Mutations at the interface of a nanobody and a HicB-like antitoxin

A phenylalanine, its flat aromatic ring carried on a strand beside a helical surface bearing acidic residues, is the most distinctive residue of the site examined here. The target is a HicB-like antitoxin domain-containing protein from Synergistales, and the binder is a 120-residue nanobody. All structures and binding outcomes described here are computed predictions, not measurements.

Target sequence: MKRGKDVRVYPALLSEEGTYVNVRFPDLPGCVTFGEGYADAIVSARDALGGHLLCLEEDRDPLPVPTPVGKLRPEEGEVTVLIDVRLDTLRKEESQKSVSKNVTIPRWLNELALEAHVNFSSTLQEALRERLGV

Starting nanobody: QWQLVESGGGLVQAGGSLRLSCTASGFTFSGRLNAWYRQTAGNEREWVAFIRSDGITLYAKSVKGRFTISRDNAKNTVYLQMNSLKPEDTAVYYCATGSRPYLMDRMDHWGQGTPVTVSS

This is the structural model for those sequences.
Amino acid sequence: MKRGKDVRVYPALLSEEGTYVNVRFPDLPGCVTFGEGYADAIVSARDALGGHLLCLEEDRDPLPVPTPVGKLRPEEGEVTVLIDVRLDTLRKEESQKSVSKNVTIPRWLNELALEAHVNFSSTLQEALRERLGV
Amino acid sequence: QWQLVESGGGLVQAGGSLRLSCTASGFTFSGRLNAWYRQTAGNEREWVAFIRSDGITLYAKSVKGRFTISRDNAKNTVYLQMNSLKPEDTAVYYCATGSRPYLMDRMDHWGQGTPVTVSS
Repeated sequence: MKRGKDVRVYPALLSEEGTYVNVRFPDLPGCVTFGEGYADAIVSARDALGGHLLCLEEDRDPLPVPTPVGKLRPEEGEVTVLIDVRLDTLRKEESQKSVSKNVTIPRWLNELALEAHVNFSSTLQEALRERLGV
Repeated sequence: QWQLVESGGGLVQAGGSLRLSCTASGFTFSGRLNAWYRQTAGNEREWVAFIRSDGITLYAKSVKGRFTISRDNAKNTVYLQMNSLKPEDTAVYYCATGSRPYLMDRMDHWGQGTPVTVSS
């Protein structure tokens, strides 16, 4: 079991098509992306890989075992690139993303809060943290 | 509540043009991947065009050179300009979007579709 950093590495197959470089992951059907040139394609590949793996985890689906590079069967024109992601970092980034919540409060309370220049967002977060012991 | 509303579909003669629009409410397209899909009766939905959050586009082989996807973030609207239409382009066209800017296989919001009929 890995400790600390949760690094996952999957092979990607890159192929040129006109001005684009297409990206597919043999172990992750449907995890596809593209870029303009190889540099952009690698950036896109890392984002697509990370996002796809996070979705699998959220769905409680198993993460597939990466195919060793030596067992890959690239098609004509495909180049193999290993793409790494840090799932622990990605999970933290996703969990820290702010979300909007629609709430209803009594009009008198809203008017008082506005007059006092209350920051509703920070007030709500503080109350939730206190309630949850975090 | 969020909504994606497609418009601009209809009946057109082969060789003609249509412009489809898709407007989001309840969320913004900024930072998202946008796509158009289409579906003919009895077949699976197939992708037609993608536009990345940075404006880079990708097209299916069957429509490349004829269709153009674009986005206006100020109007929260994605467009599909369809030129040189063929009878085989007849389908219900769907707008879709995903929260990851580069991930093409995880669309989380779909429109209800706008029918397009191309007569010969």

Numbering runs sequentially along each chain and follows no antibody scheme. All mutations are in the nanobody, and each mutant is compared with the working design, the best one so far. Initially this is the starting nanobody, which cannot be placed reliably on the target.

The first mutant combines I56N in the CDR2 loop with D105Q in CDR3, and the call is that predicted binding is down. Neutral amides replace a hydrophobic side chain and an acidic one. Neither version has a dependable position on the target, so contacts cannot explain the decline. The working design is unchanged.

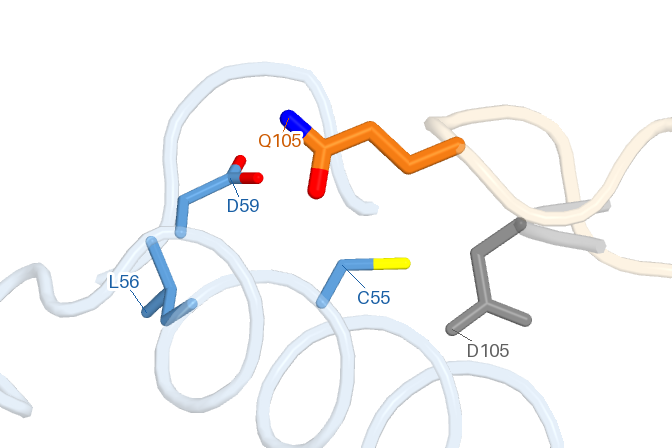
D105Q near target C55, L56 and D59, with the old binder laid onto the new pose, the old side chain gray, the new one orange and target residues blue. Dashes in these pictures mark polar contacts in a single prediction; the text follows the consensus of the predictions, so the two can differ.

For L58I in CDR2 with D105Y, the predicted binding outlook is negative. The pair moves a side-chain branch closer to the backbone and exchanges an acid for a large aromatic ring. Placement remains uncertain, leaving no contacts to interpret, and neither mutation is kept.

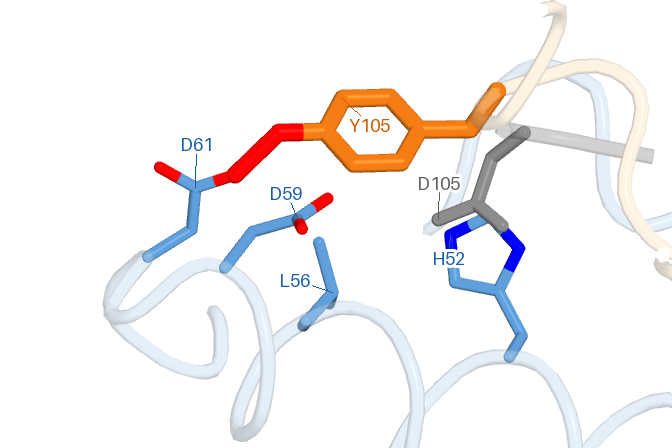
D105Y near target H52, L56, D59 and D61, with the old binder laid onto the new pose.

On this prediction, R100A with Y102L, both in CDR3, would make binding weaker. The loop gives up a positive charge and an aromatic ring, but the complex is again too uncertain to show why that matters. Both original residues stay.

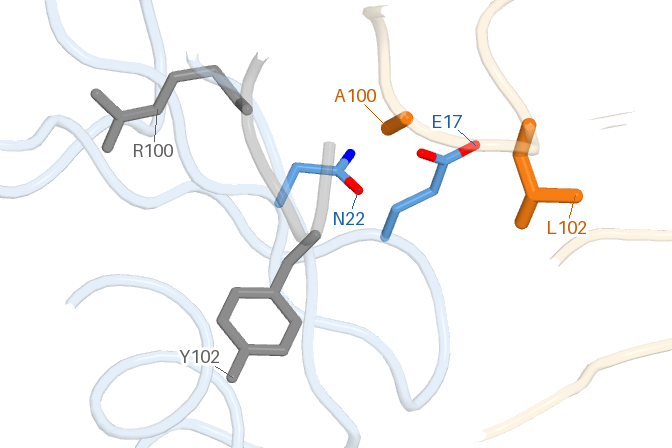
R100A and Y102L with target E17 and N22, the old binder being overlaid on the new pose.

If we introduce D105G alone, we expect tighter binding. The nanobody now takes a defined position, with a hydrogen bond between the backbones of its G105 and target G30. Glutamine and tyrosine also remove the charge here without a gain, although each comes with another mutation. Glycine's small size and flexibility may therefore be what lets the loop approach. This mutant becomes the working design.

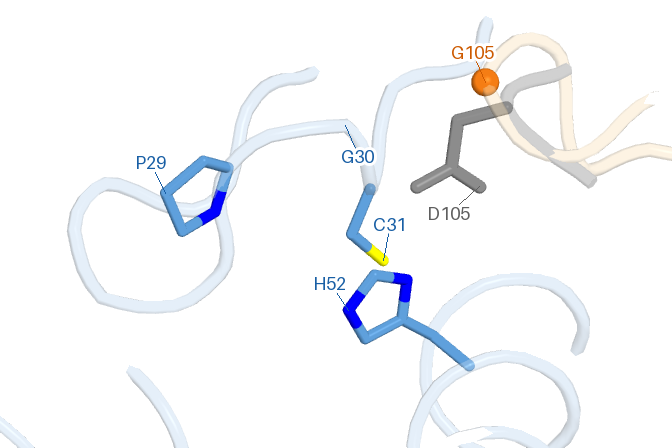
D105G with target P29, G30, C31 and H52.

The call for T57M in CDR2 with L103Y in CDR3 is that predicted binding is sharply up. Binder position 57 keeps its backbone hydrogen bond to target Y20. Binder Y103 retains the leucine's contacts with target C31, A48 and H52, adds G51, and forms hydrogen bonds to H52 and, through its backbone, to D47. Binder R100 also gains packing against target D47 and a hydrogen bond to its backbone.

Tyrosine, offering both a broad ring and a polar tip to the target helix, is the likelier source of the gain, though the pair does not isolate it. Both mutations are carried forward.

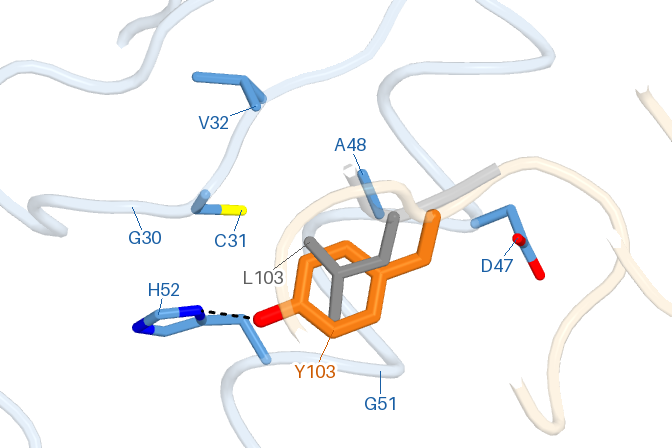
L103Y with target C31, D47, A48, G51 and H52.

The computed binding outlook for M57I is roughly neutral. Methionine and isoleucine make the same backbone hydrogen bond to target Y20, which suggests that the side chain matters little here. The working design keeps M57.

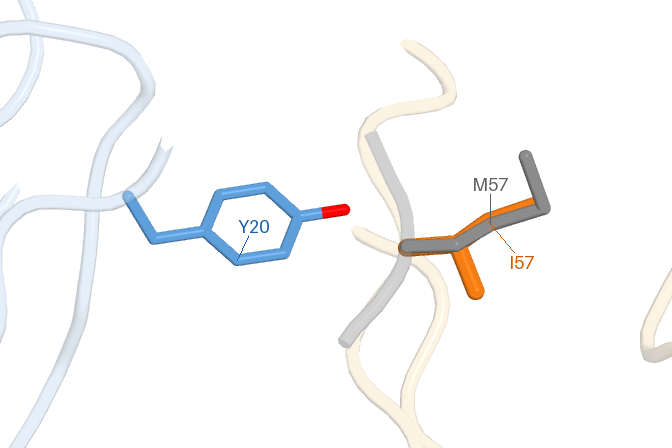
M57I beside target Y20.

As modelled, L58W would weaken binding. Binder L58 rests against target Y20 and F34, whereas tryptophan touches only F34, and binder Y103 also loses contact with target C31. The larger, rigid ring probably fits this aromatic pair less well than leucine does. L58 is retained.

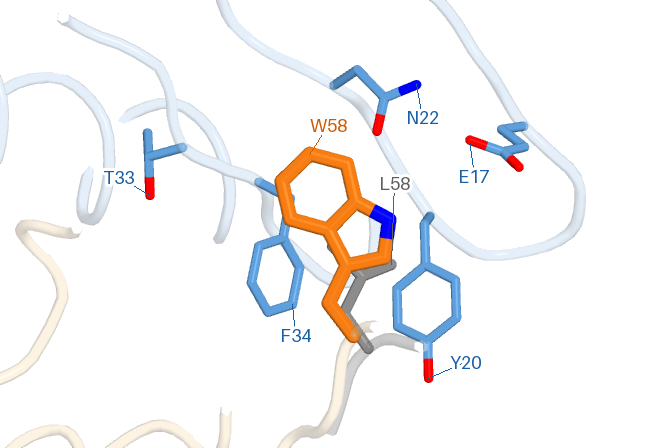
L58W with target Y20, N22, T33 and F34.

If we introduce M104A in CDR3, the prediction is much looser binding. Binder M104 lies along target strand residues V32, T33 and F34, and with alanine the nanobody no longer has a reliable placement. A methyl group is presumably too short to cover the surface that the long, flexible methionine reaches. M104 stays.

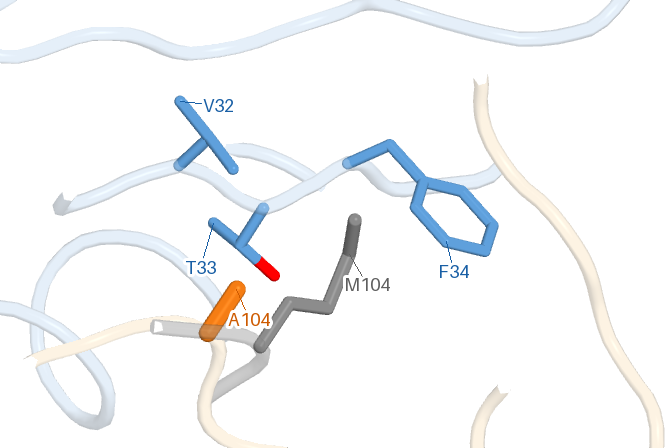
M104A with target V32, T33 and F34.

For R52H in CDR2 with R100S, the call is that predicted binding is far down. Binder R52 lies against target F34, hydrogen-bonds to its backbone and forms a salt bridge with D40. Binder R100 contacts target G51 and engages D47 through packing, a salt bridge and a hydrogen bond to its backbone. The mutant cannot be positioned with confidence, plausibly because histidine and serine lack arginine's reach and dependable charge. Their separate effects are unresolved, and both are discarded.

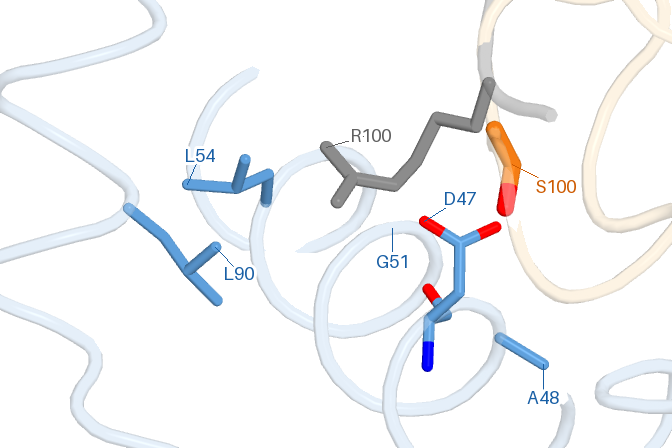
R100S near target D47, A48 and G51, with the mutant laid onto the earlier design's pose.

With Y103V and R106H, both in CDR3, the modelled binding outlook is strongly negative. Valine cannot reproduce the tyrosine's ring or its hydrogen bond to target H52. Histidine replaces an arginine that touches target C55 and forms a salt bridge with D59. The arrangement of the complex becomes uncertain, and either loss could be responsible. The working design stands.

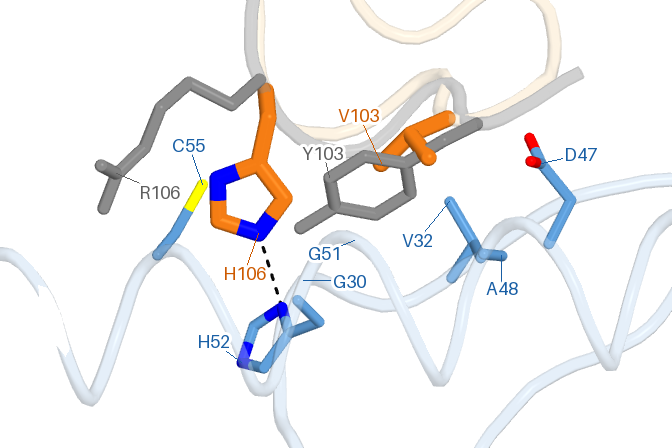
Y103V and R106H with target D47, A48, G51, H52 and C55.

On this prediction, R100Q would make binding much weaker. Glutamine can still donate hydrogen bonds, but it is shorter than arginine and cannot form the salt bridge with target D47. No dependable binding geometry remains. This single mutation shows that the model relies on binder R100, probably for its charge and reach, and the arginine is kept.

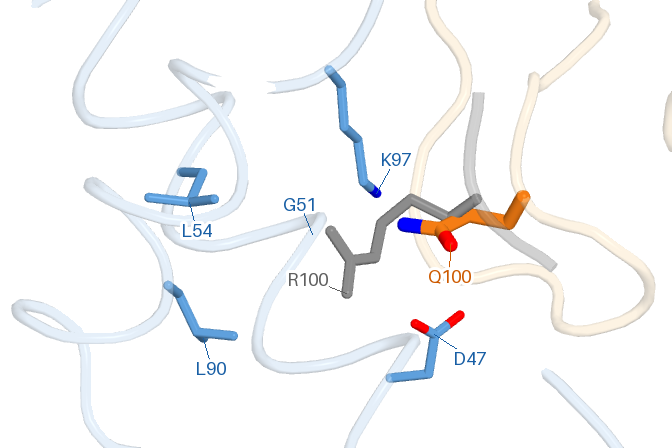
R100Q with target D47, G51, L54, L90 and K97.

If we introduce Y103L with M104P, we expect far looser binding. The pair alters the residues that meet target H52 and the V32 to F34 strand, and the nanobody loses its defined position. An earlier working design is placed confidently with L103, so suspicion falls more on proline, which removes the methionine side chain and restricts the backbone. Neither mutation is adopted.

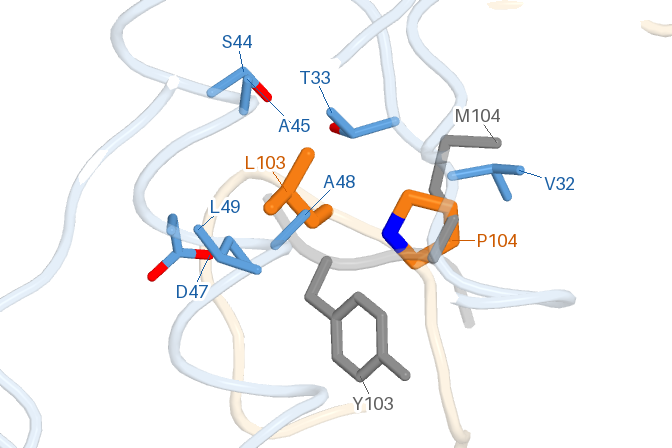
Y103L and M104P near target V32, T33, D47 and A48, with the mutant overlaid on the earlier design's pose.

The call for I56Y with the CDR3 mutation P101H is that computed binding is steeply down. In the working design, binder I56 touches target F34 and E36, and binder P101 sits against target D47. The mutant has no trustworthy placement. Tyrosine may crowd the strand, or losing proline may loosen the loop, but the pair cannot distinguish these explanations. Both mutations are dropped.

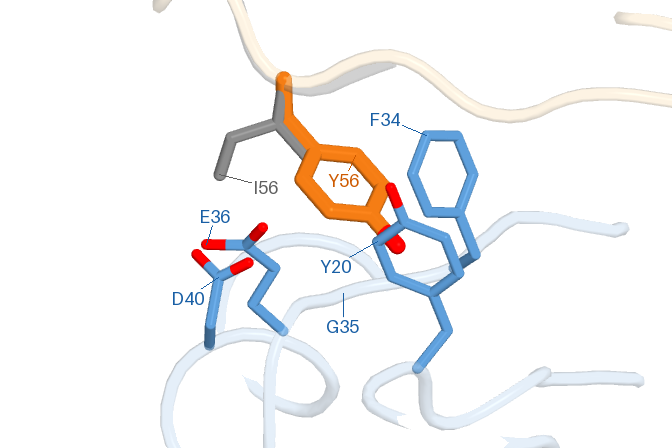
I56Y near target Y20, F34, G35 and E36, with the mutant laid onto the earlier design's pose.

For I56L with M57A, the predicted binding outlook is positive. Leucine keeps the isoleucine's contacts with target F34 and E36 and extends them to Y20 and G35, while alanine preserves the backbone hydrogen bond to Y20. Branching farther from the backbone may help binder L56 fit the strand, although trimming position 57 could also contribute. This mutant becomes the working design.

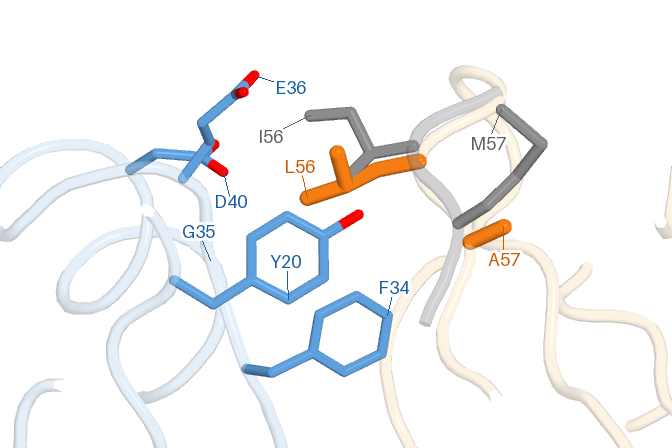
I56L and M57A with target Y20, F34, G35 and E36.

As modelled, P101A with Y102L would make binding much weaker. Binder P101 rests on target D47, and binder Y102 lies against target S44 and D47 while its backbone hydrogen-bonds to T33 and D47. In the mutant, alanine makes no consistent contact and leucine only grazes those residues.

The nanobody also shifts. Its F50 meets target F34 and its D54 moves away from the like-charged target D40, but its L56 loses target E36 and its A57 loses the bond to target Y20. Proline's rigidity and tyrosine's broad surface may together hold CDR3 in place. Both residues are retained.

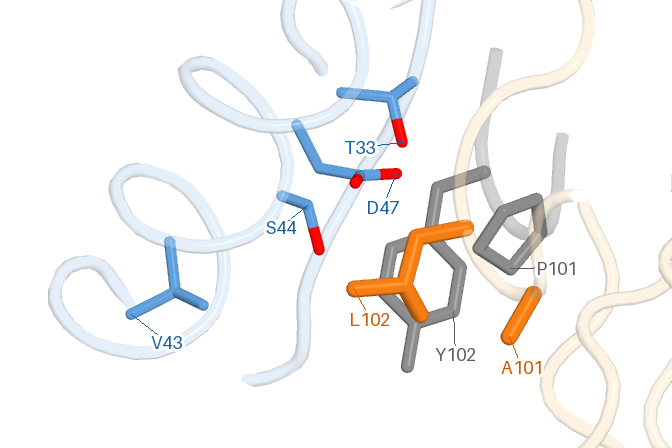
P101A and Y102L with target T33, V43, S44 and D47.

The best design overall carries I56L, T57A, L103Y and D105G relative to the start. It has a confidently modelled interface and is predicted to bind far better than the starting nanobody.

Final sequence: QWQLVESGGGLVQAGGSLRLSCTASGFTFSGRLNAWYRQTAGNEREWVAFIRSDGLALYAKSVKGRFTISRDNAKNTVYLQMNSLKPEDTAVYYCATGSRPYYMGRMDHWGQGTPVTVSS

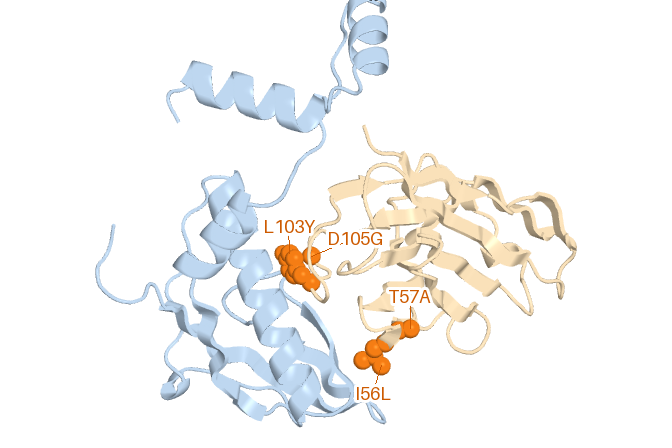
The final complex, with the target pale blue, the binder pale orange and side chains that differ from the start shown as orange spheres.

The predictions favor a binder that covers the target strand around F34 and pairs with the acids of the neighboring helical surface. In CDR2, this means medium-sized aliphatic side chains, L56 and L58, against target Y20 and F34, with R52 reaching target D40. Binder position 57 bonds through its backbone and accepts several side chains. In CDR3, they favor R100, P101 and Y102 around target D47, a tyrosine at 103 to reach target H52, a long hydrophobic M104 along the strand, glycine at 105, and R106 for salt bridges with target E58 and D59.

The predictions disfavor shortening binder M104, replacing R100 with a neutral residue and placing tryptophan at 58. Evidence from paired mutations also argues against asparagine or tyrosine at 56 and against replacing R52, R106 or the P101 to Y103 segment. Like charges remain close between binder D54 and target D40 and between binder R100 and target K97, and no mutant isolates their cost.